The binder covered a patch of loops, short strands and a helix on a bacterial flavin reductase family protein, where exposed backbone lay among hydrophobic and charged side chains.

Target sequence: MRSHPTPADFPALFFRSALGRFPTGVTVITAEHPDAGTPLGLTISSFSSVSLEPPMVLWTLTHTAASLSAFKKLDRYVIHVLSASQVDLARRFAKGPQAERFTGLALERAPNGTLMLADTHCAAWFECHNTQRHEAGDHTIFVGQVEHCHRQLLSPLIYHAGDFELTPGSEPLSRN

Starting nanobody: EVQLVESGGGLVQAGGSLRLSCVASGIISDNNLMAWYRQPPGNERDWVATIWKDSIKYADSVKGRFTVSRDNAKNTLYLQMNSLEPEDTATYYCWDILRNIWGQGTLVTVSS

The two are predicted to dock like this:
Amino acid sequence: MRSHPTPADFPALFFRSALGRFPTGVTVITAEHPDAGTPLGLTISSFSSVSLEPPMVLWTLTHTAASLSAFKKLDRYVIHVLSASQVDLARRFAKGPQAERFTGLALERAPNGTLMLADTHCAAWFECHNTQRHEAGDHTIFVGQVEHCHRQLLSPLIYHAGDFELTPGSEPLSRN
Amino acid sequence: EVQLVESGGGLVQAGGSLRLSCVASGIISDNNLMAWYRQPPGNERDWVATIWKDSIKYADSVKGRFTVSRDNAKNTLYLQMNSLEPEDTATYYCWDILRNIWGQGTLVTVSS
């Protein structure tokens, strides 16, 4: 039996504030632009696990993101789970021109050749081969199979109520 | 530490050619991801070309006119620029992407 959802009875700003009651980790996702071969990077708080066998994760990207078309064409990226010491990195990758995001940062290649940050101060990283893309409202869901990963026992960076902290804040990080 | 130095810039008439060099003080090989960028006066840096191993990619605005090559024995990356137009006027930079090292740039001025 098919049915359609009831239209929302709340404005988008209220919905965003309700979502902000759920704290998340913070990631920076890096890749190589499929046409230019130059680095791409963005801050994402929508990271989630999907499966242990095979090892799979997901994340989402707004349709207004400038990098969306590149991520729809590329199949490999590295997801970095940021540590509590990396607030400035999270802010840097949330906005601005791509080359400027990488200022002062060295890069390396993960075991299967995917571009990643050379900074080993992240709490974990996952080298992913993207296997699925799903359209969902104003976002695209990316599902990746993890090929290699690493972790350090560092305190993670927390995003809560639109701010980076271990406790609630007031400002959103970024929608992209 | 590796340093990159661009050279070969100068004043050239429209339709002319220049060859830029980017010399590294250390080893440049097929395992270095290298790019050329340019910054027109008063504007942001624009991507020109990228080289990784035998794969070379060009911006649409320069495709067919510019050629990237690498001489690993000399630790040098080249940009051959033909059919230059006034819109090509910019400071040209090379970038070692993995090491995140930029050269200081070389100015190319194309007069009409």

Residues are numbered sequentially along each chain, without an antibody numbering scheme. All structures were modelled, and every verdict on binding is a prediction drawn from those models, not a measurement.

Initially, the binder's CDR2 loop met the target's Pro34 to Gly37 and Arg109, while CDR3 reached Pro39 and parts of the stretch from Phe102 to Glu108. Each candidate was built from and compared with the best design so far, called the reference.

## Candidate 1: three tyrosines

Changing the binder's Trp52, Ile97 and Leu98 to Tyr was predicted to weaken binding greatly. They had touched the target's Arg109, Pro39 and Leu107, respectively. The model could not place the variant reliably, leaving the responsible change unclear.

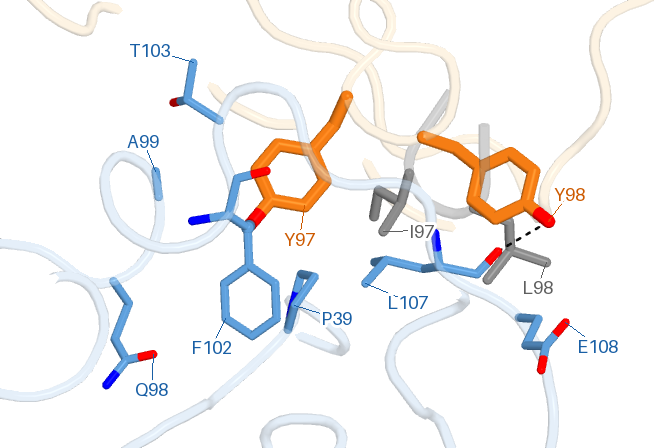
Leu98 to Tyr and Ile97 to Tyr near the target's Pro39 and Leu107, with old side chains gray, new ones orange and target residues blue. The close-ups each come from a single predicted structure, whose polar contacts are dashed; some don't hold up in repeat predictions, and the text doesn't count them.

## Candidate 2: position 97 alone

Ile97 to Tyr, in CDR3, outperformed the reference in silico. Isoleucine had touched only the target's Pro39. In a shifted pose, tyrosine also reached Thr38, Ala99 and Phe102 and hydrogen-bonded to the backbone of Pro39, Gln98 and Ala99. A larger ring with a polar tip plausibly suited this mixed surface. This became the reference.

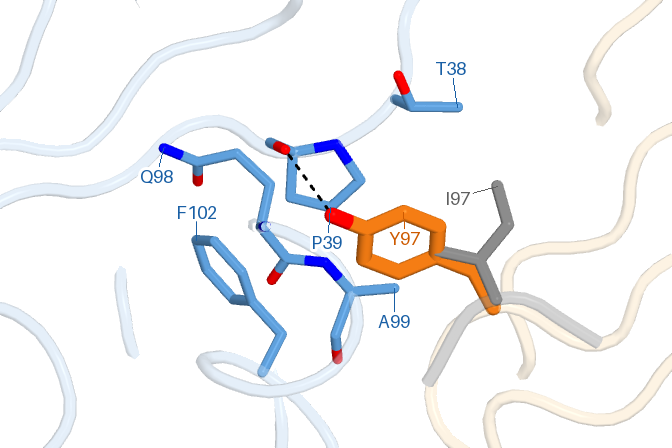
Ile97 to Tyr by the target's Pro39, Ala99 and Phe102, with the old binder laid onto the new pose.

## Candidate 3: smaller side chains

Leu33 to Val, Ser55 to Ala and Tyr97 to Leu were computed to be highly unfavorable together. The binder's Leu33, in CDR1, and Tyr97 had both rested against the target's Thr38 and Pro39, while Ser55 only grazed Arg109. Trimming both main contacts may have loosened the fit, but no dependable pose emerged.

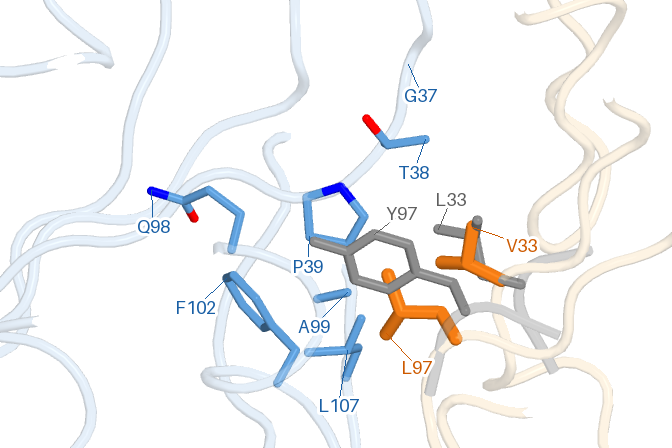
Tyr97 to Leu and Leu33 to Val around the target's Thr38 and Pro39.

## Candidate 4: two phenylalanines and an arginine

With Leu33 to Phe, Trp52 to Arg and Tyr97 to Phe, the design was far inferior by the score. Its placement was uncertain. The binder's Trp52 had covered the target's Leu107, Glu108, Arg109 and Leu115, so arginine may have traded a broad contact for repulsion from Arg109. Phe97 also lacked tyrosine's hydrogen-bonding hydroxyl.

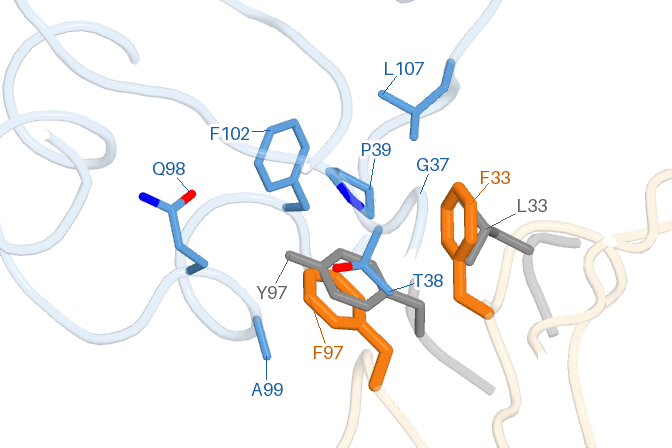
Tyr97 to Phe and Leu33 to Phe near the target's Pro39 and Phe102.

## Candidate 5: two leucines

Leu33 to Asn with Leu98 to Phe was predicted to bind much more weakly, and gave no trustworthy pose. The leucines had lain against the target's Pro39 and Leu107, respectively. A polar amide may have suited the first poorly, or a rigid ring the second.

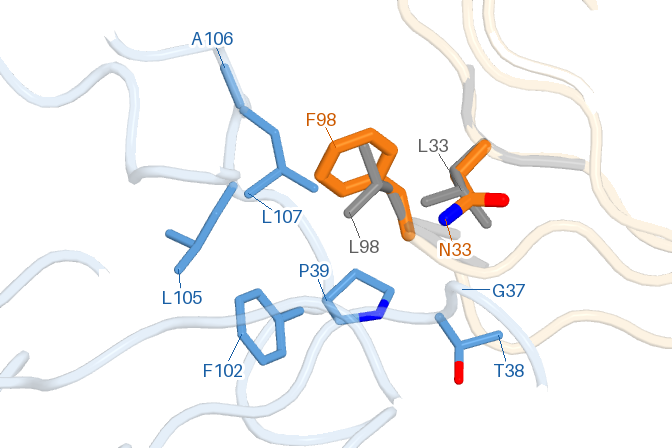
Leu98 to Phe and Leu33 to Asn near the target's Pro39 and Leu107, laid onto the reference pose.

## Candidate 6: all three loops

Leu33 to Phe, Lys53 to Arg and Tyr97 back to Ile were together predicted to strengthen binding. The binder's Phe33 spanned the target's Gly37, Pro39 and Leu107, and Arg53 kept lysine's salt bridge to Glu108. Ile97 touched Thr38 and Pro39 without tyrosine's hydrogen bonds. Wider hydrophobic coverage at 33 may have compensated, though no change was isolated. All three were carried forward.

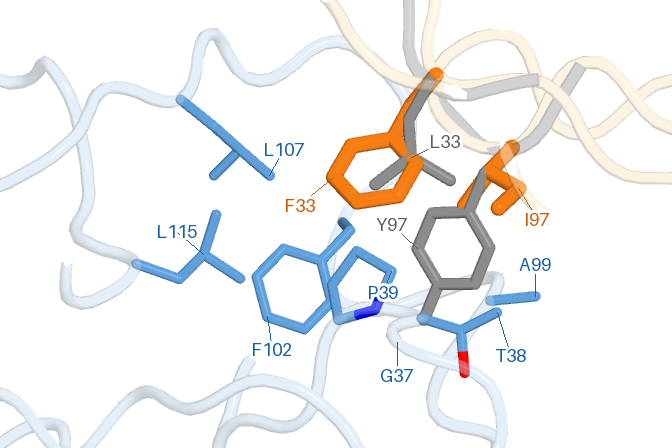
Tyr97 to Ile and Leu33 to Phe beside the target's Gly37, Pro39 and Leu107.

## Candidate 7: positions 50 and 100

The pairing of Thr50 to Ile and Asn100 to Asp underperformed badly in silico, with no settled pose. The binder's Thr50 had hydrogen-bonded to the target's Ala36 backbone, which isoleucine's side chain cannot do. Aspartate added a charge where Asn100 had touched Ala99 and Thr103.

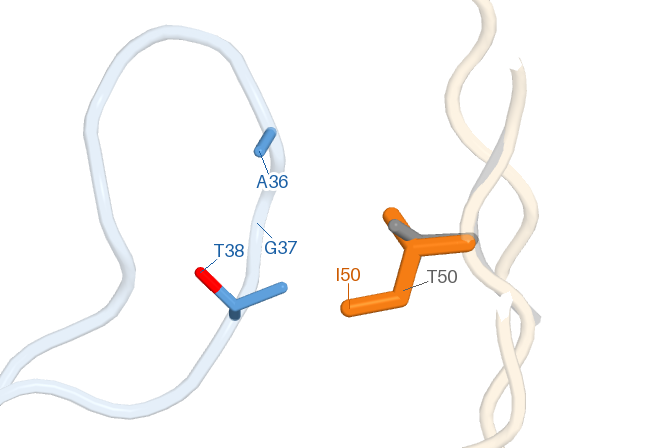
Thr50 to Ile near the target's Ala36 and Gly37, laid onto the reference pose.

## Candidate 8: positions 33 and 100

Phe33 back to Leu, with Asn100 to Gly, proved superior by the score. The pose shifted, and the binder's Leu33 met the target's Leu115 instead of Gly37, Pro39 and Leu107. Gly100 gave up asparagine's contacts but formed a backbone-to-backbone hydrogen bond with Gly104, perhaps because lacking a side chain let the loops approach closely. The framework's Tyr37 gained contact with the target's Thr38 and Ala99, while Trp52 lost Leu107 and Glu108. This became the reference.

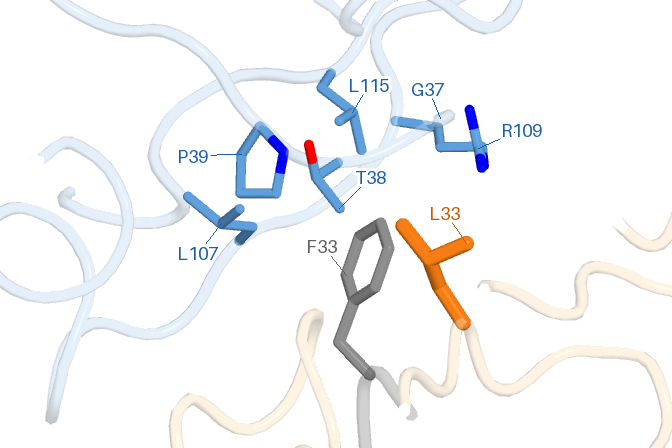
Phe33 to Leu among the target's Pro39, Leu107 and Leu115.

## Candidate 9: positions 52, 98 and 100

Combining Trp52 to Tyr, Leu98 to Ile and Gly100 to Tyr was computed to be strongly unfavorable. The binder's Leu98 and Gly100 had bonded backbone to backbone with the target's Leu107 and Gly104. Branching or bulk could have disturbed that pairing, though the model was too uncertain to show it.

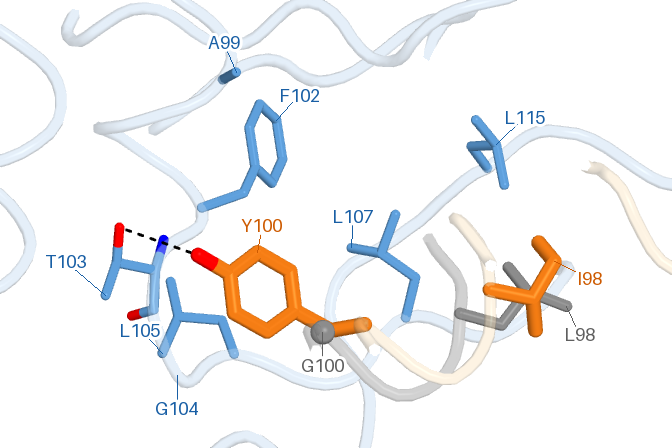
Gly100 to Tyr and Leu98 to Ile near the target's Gly104 and Leu107.

## Candidate 10: moving the glycine

Ile97 to Gly plus Gly100 to Lys was predicted to weaken binding sharply, and left the pose unresolved. The first removed the side chain touching the target's Pro39, and the second added a long, charged one beside Gly104.

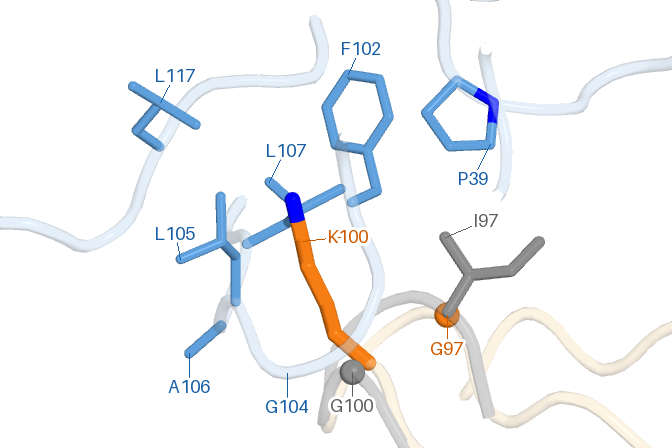
Gly100 to Lys and Ile97 to Gly near the target's Pro39 and Gly104, laid onto the reference pose.

## Candidate 11: position 100 alone

By itself, Gly100 to Arg was far inferior by the score. The close approach to the target's Gly104 gave way to an unreliable placement. This single change suggested that the site tolerated bulk or charge poorly.

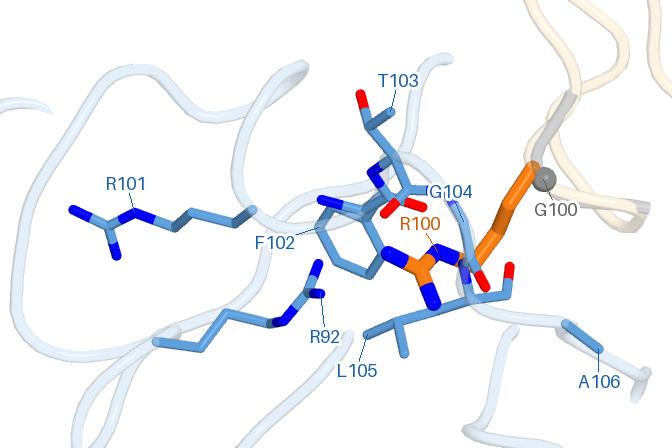
Gly100 to Arg near the target's Phe102, Gly104 and Leu105, laid onto the reference pose.

## Candidate 12: two changes in CDR2

Trp52 to Tyr with Lys57 to Arg left predicted binding about the same. The binder's Tyr52 stayed against the target's Arg109 and added a hydrogen bond to it. Arg57 kept lysine's bond to the Pro34 backbone, gaining another to Asp35 and a salt bridge with Glu32. The contacts did not explain why no gain followed, and neither change was kept.

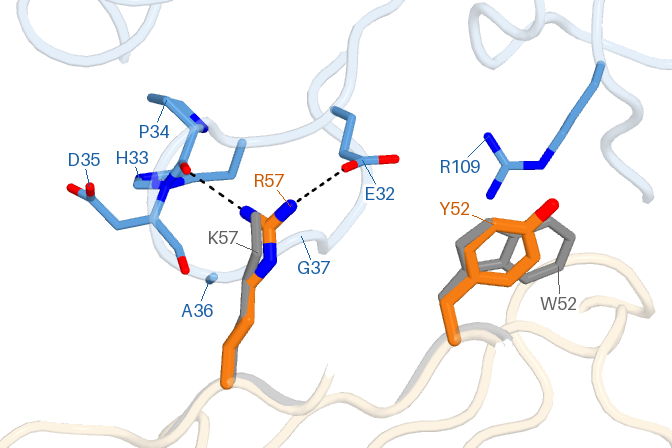
Lys57 to Arg and Trp52 to Tyr by the target's Glu32, Pro34 and Arg109.

## Candidate 13: a run in CDR3

Leu98 to Gly, Arg99 to Lys and Gly100 to Thr underperformed heavily in silico, without a credible pose. The binder's Arg99 had only brushed the target's Leu105 and Ala106, so losing leucine against Leu107 or crowding Gly104 seemed likelier causes.

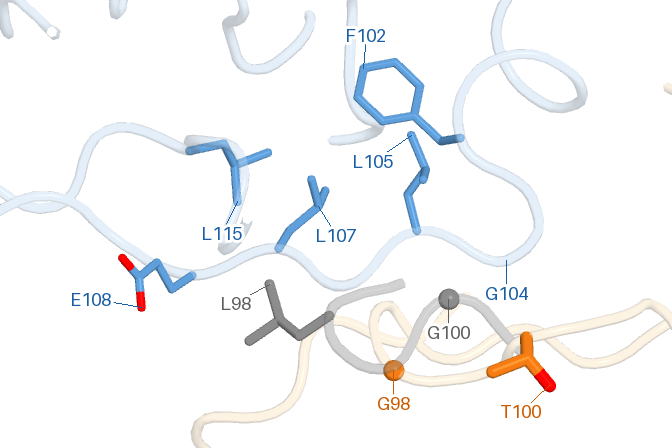
Leu98 to Gly and Gly100 to Thr near the target's Gly104 and Leu107, laid onto the reference pose.

## Candidate 14: redistributing bulk

A design carrying Leu33 to Trp, Ile97 to Phe and Leu98 to Gly was predicted to bind far more weakly. Large rings replaced the contacts with the target's Leu115 and Pro39, while the side chain against Leu107 vanished. With the pose in doubt, their effects could not be separated.

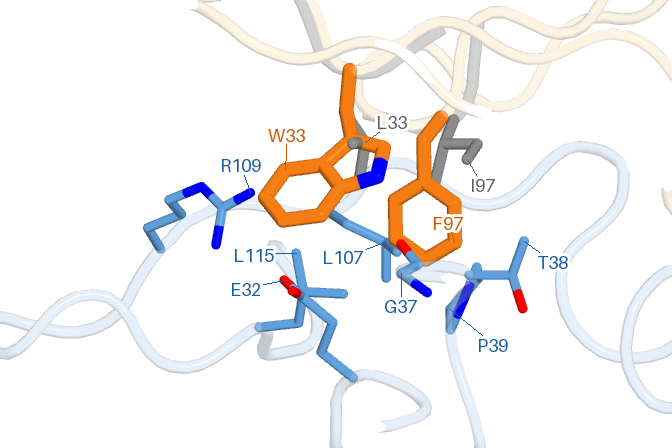
Leu33 to Trp and Ile97 to Phe near the target's Pro39 and Leu115, laid onto the reference pose.

## Candidate 15: three charges

Leu33 to Glu, Leu98 to Lys and Gly100 to Arg were computed to be very unfavorable, and no convincing complex formed. Charges replaced the hydrophobic partners of the target's Leu115 and Leu107, although Arg100 alone had already sufficed for a large drop.

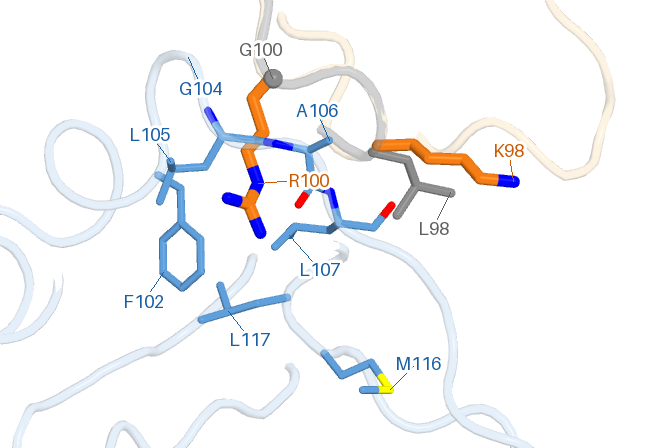
Leu98 to Lys and Gly100 to Arg near the target's Gly104 and Leu107, laid onto the reference pose.

## Candidate 16: positions 50 and 97

Thr50 to Ser alongside Ile97 to Phe came out far inferior by the score, with an uncertain pose. Serine kept a hydroxyl for the target's Ala36 backbone but lost a methyl group near Gly37. Phenylalanine may have fitted Pro39 differently from isoleucine, but neither change was tested alone.

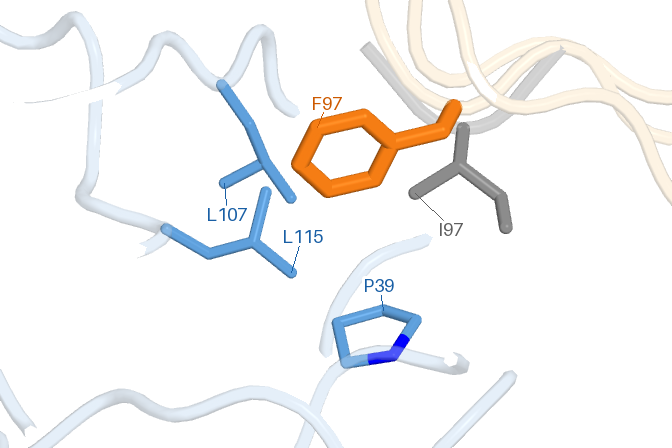
Ile97 to Phe near the target's Pro39 and Leu107, laid onto the reference pose.

## Candidate 17: position 57 alone

Lys57 to His was predicted to weaken binding greatly. Histidine still touched the target's Ala36, but hydrogen-bonded to the backbone of Asp35 instead of Pro34. Since lysine and arginine both reached Pro34, length and positive charge probably mattered beside this acidic loop.

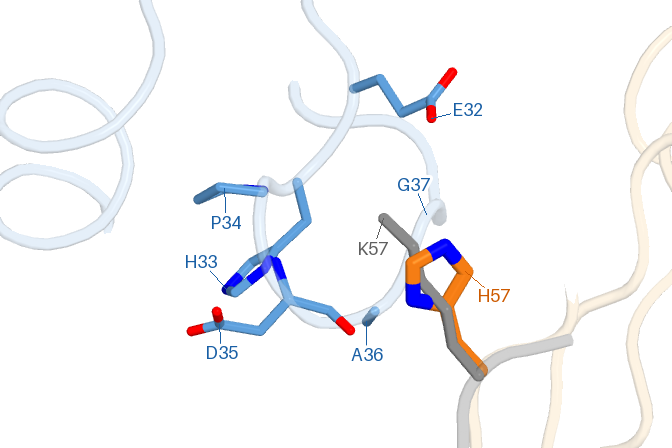
Lys57 to His beside the target's Pro34, Asp35 and Ala36.

## Candidate 18: positions 50, 98 and 99

Thr50 to Ala, Leu98 to Phe and Arg99 to Ile underperformed by a wide margin in silico. Alanine lacked a hydroxyl for the target's Ala36, phenylalanine reshaped the contact with Leu107, and isoleucine replaced a peripheral charge. No reliable pose distinguished these explanations.

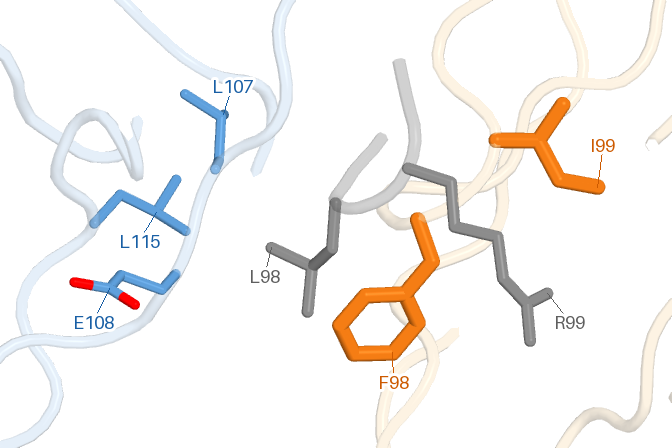
Leu98 to Phe and Arg99 to Ile near the target's Leu107 and Glu108, laid onto the reference pose.

## What the target wants

Candidate 8 was the best overall, with a confidently modelled interface, and was predicted to bind far more tightly than the start. It differed only by Lys53 to Arg and Asn100 to Gly, neither tested alone.

Final sequence: EVQLVESGGGLVQAGGSLRLSCVASGIISDNNLMAWYRQPPGNERDWVATIWRDSIKYADSVKGRFTVSRDNAKNTLYLQMNSLEPEDTATYYCWDILRGIWGQGTLVTVSS

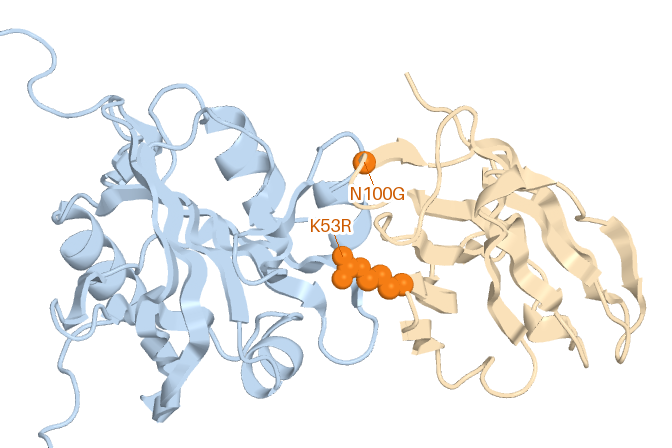
The final complex, with the target pale blue, the binder pale orange and the side chains that differ from the start as orange spheres.

The predictions favored a CDR3 lying close to the target's backbone, with Gly100 against Gly104 and Leu98 against Leu107. They also favored hydrophobic cover for the target's Pro39 from the binder's Trp95 and Ile97, with Tyr97 helpful in an earlier setting. The binder's Leu33, Tyr37, Trp47 and Trp102 completed the surface, and Arg53 was not among the final main contacts.

In CDR2, the predictions favored Thr50 for the target's Ala36 backbone, an aromatic ring at 52 against Arg109, and lysine or arginine at 57 for Pro34. The clearest things to avoid were arginine at 100 and histidine at 57. Other bulky residues at 100, and every replacement of Thr50 or Leu98, also fared poorly in the models, though always alongside other changes.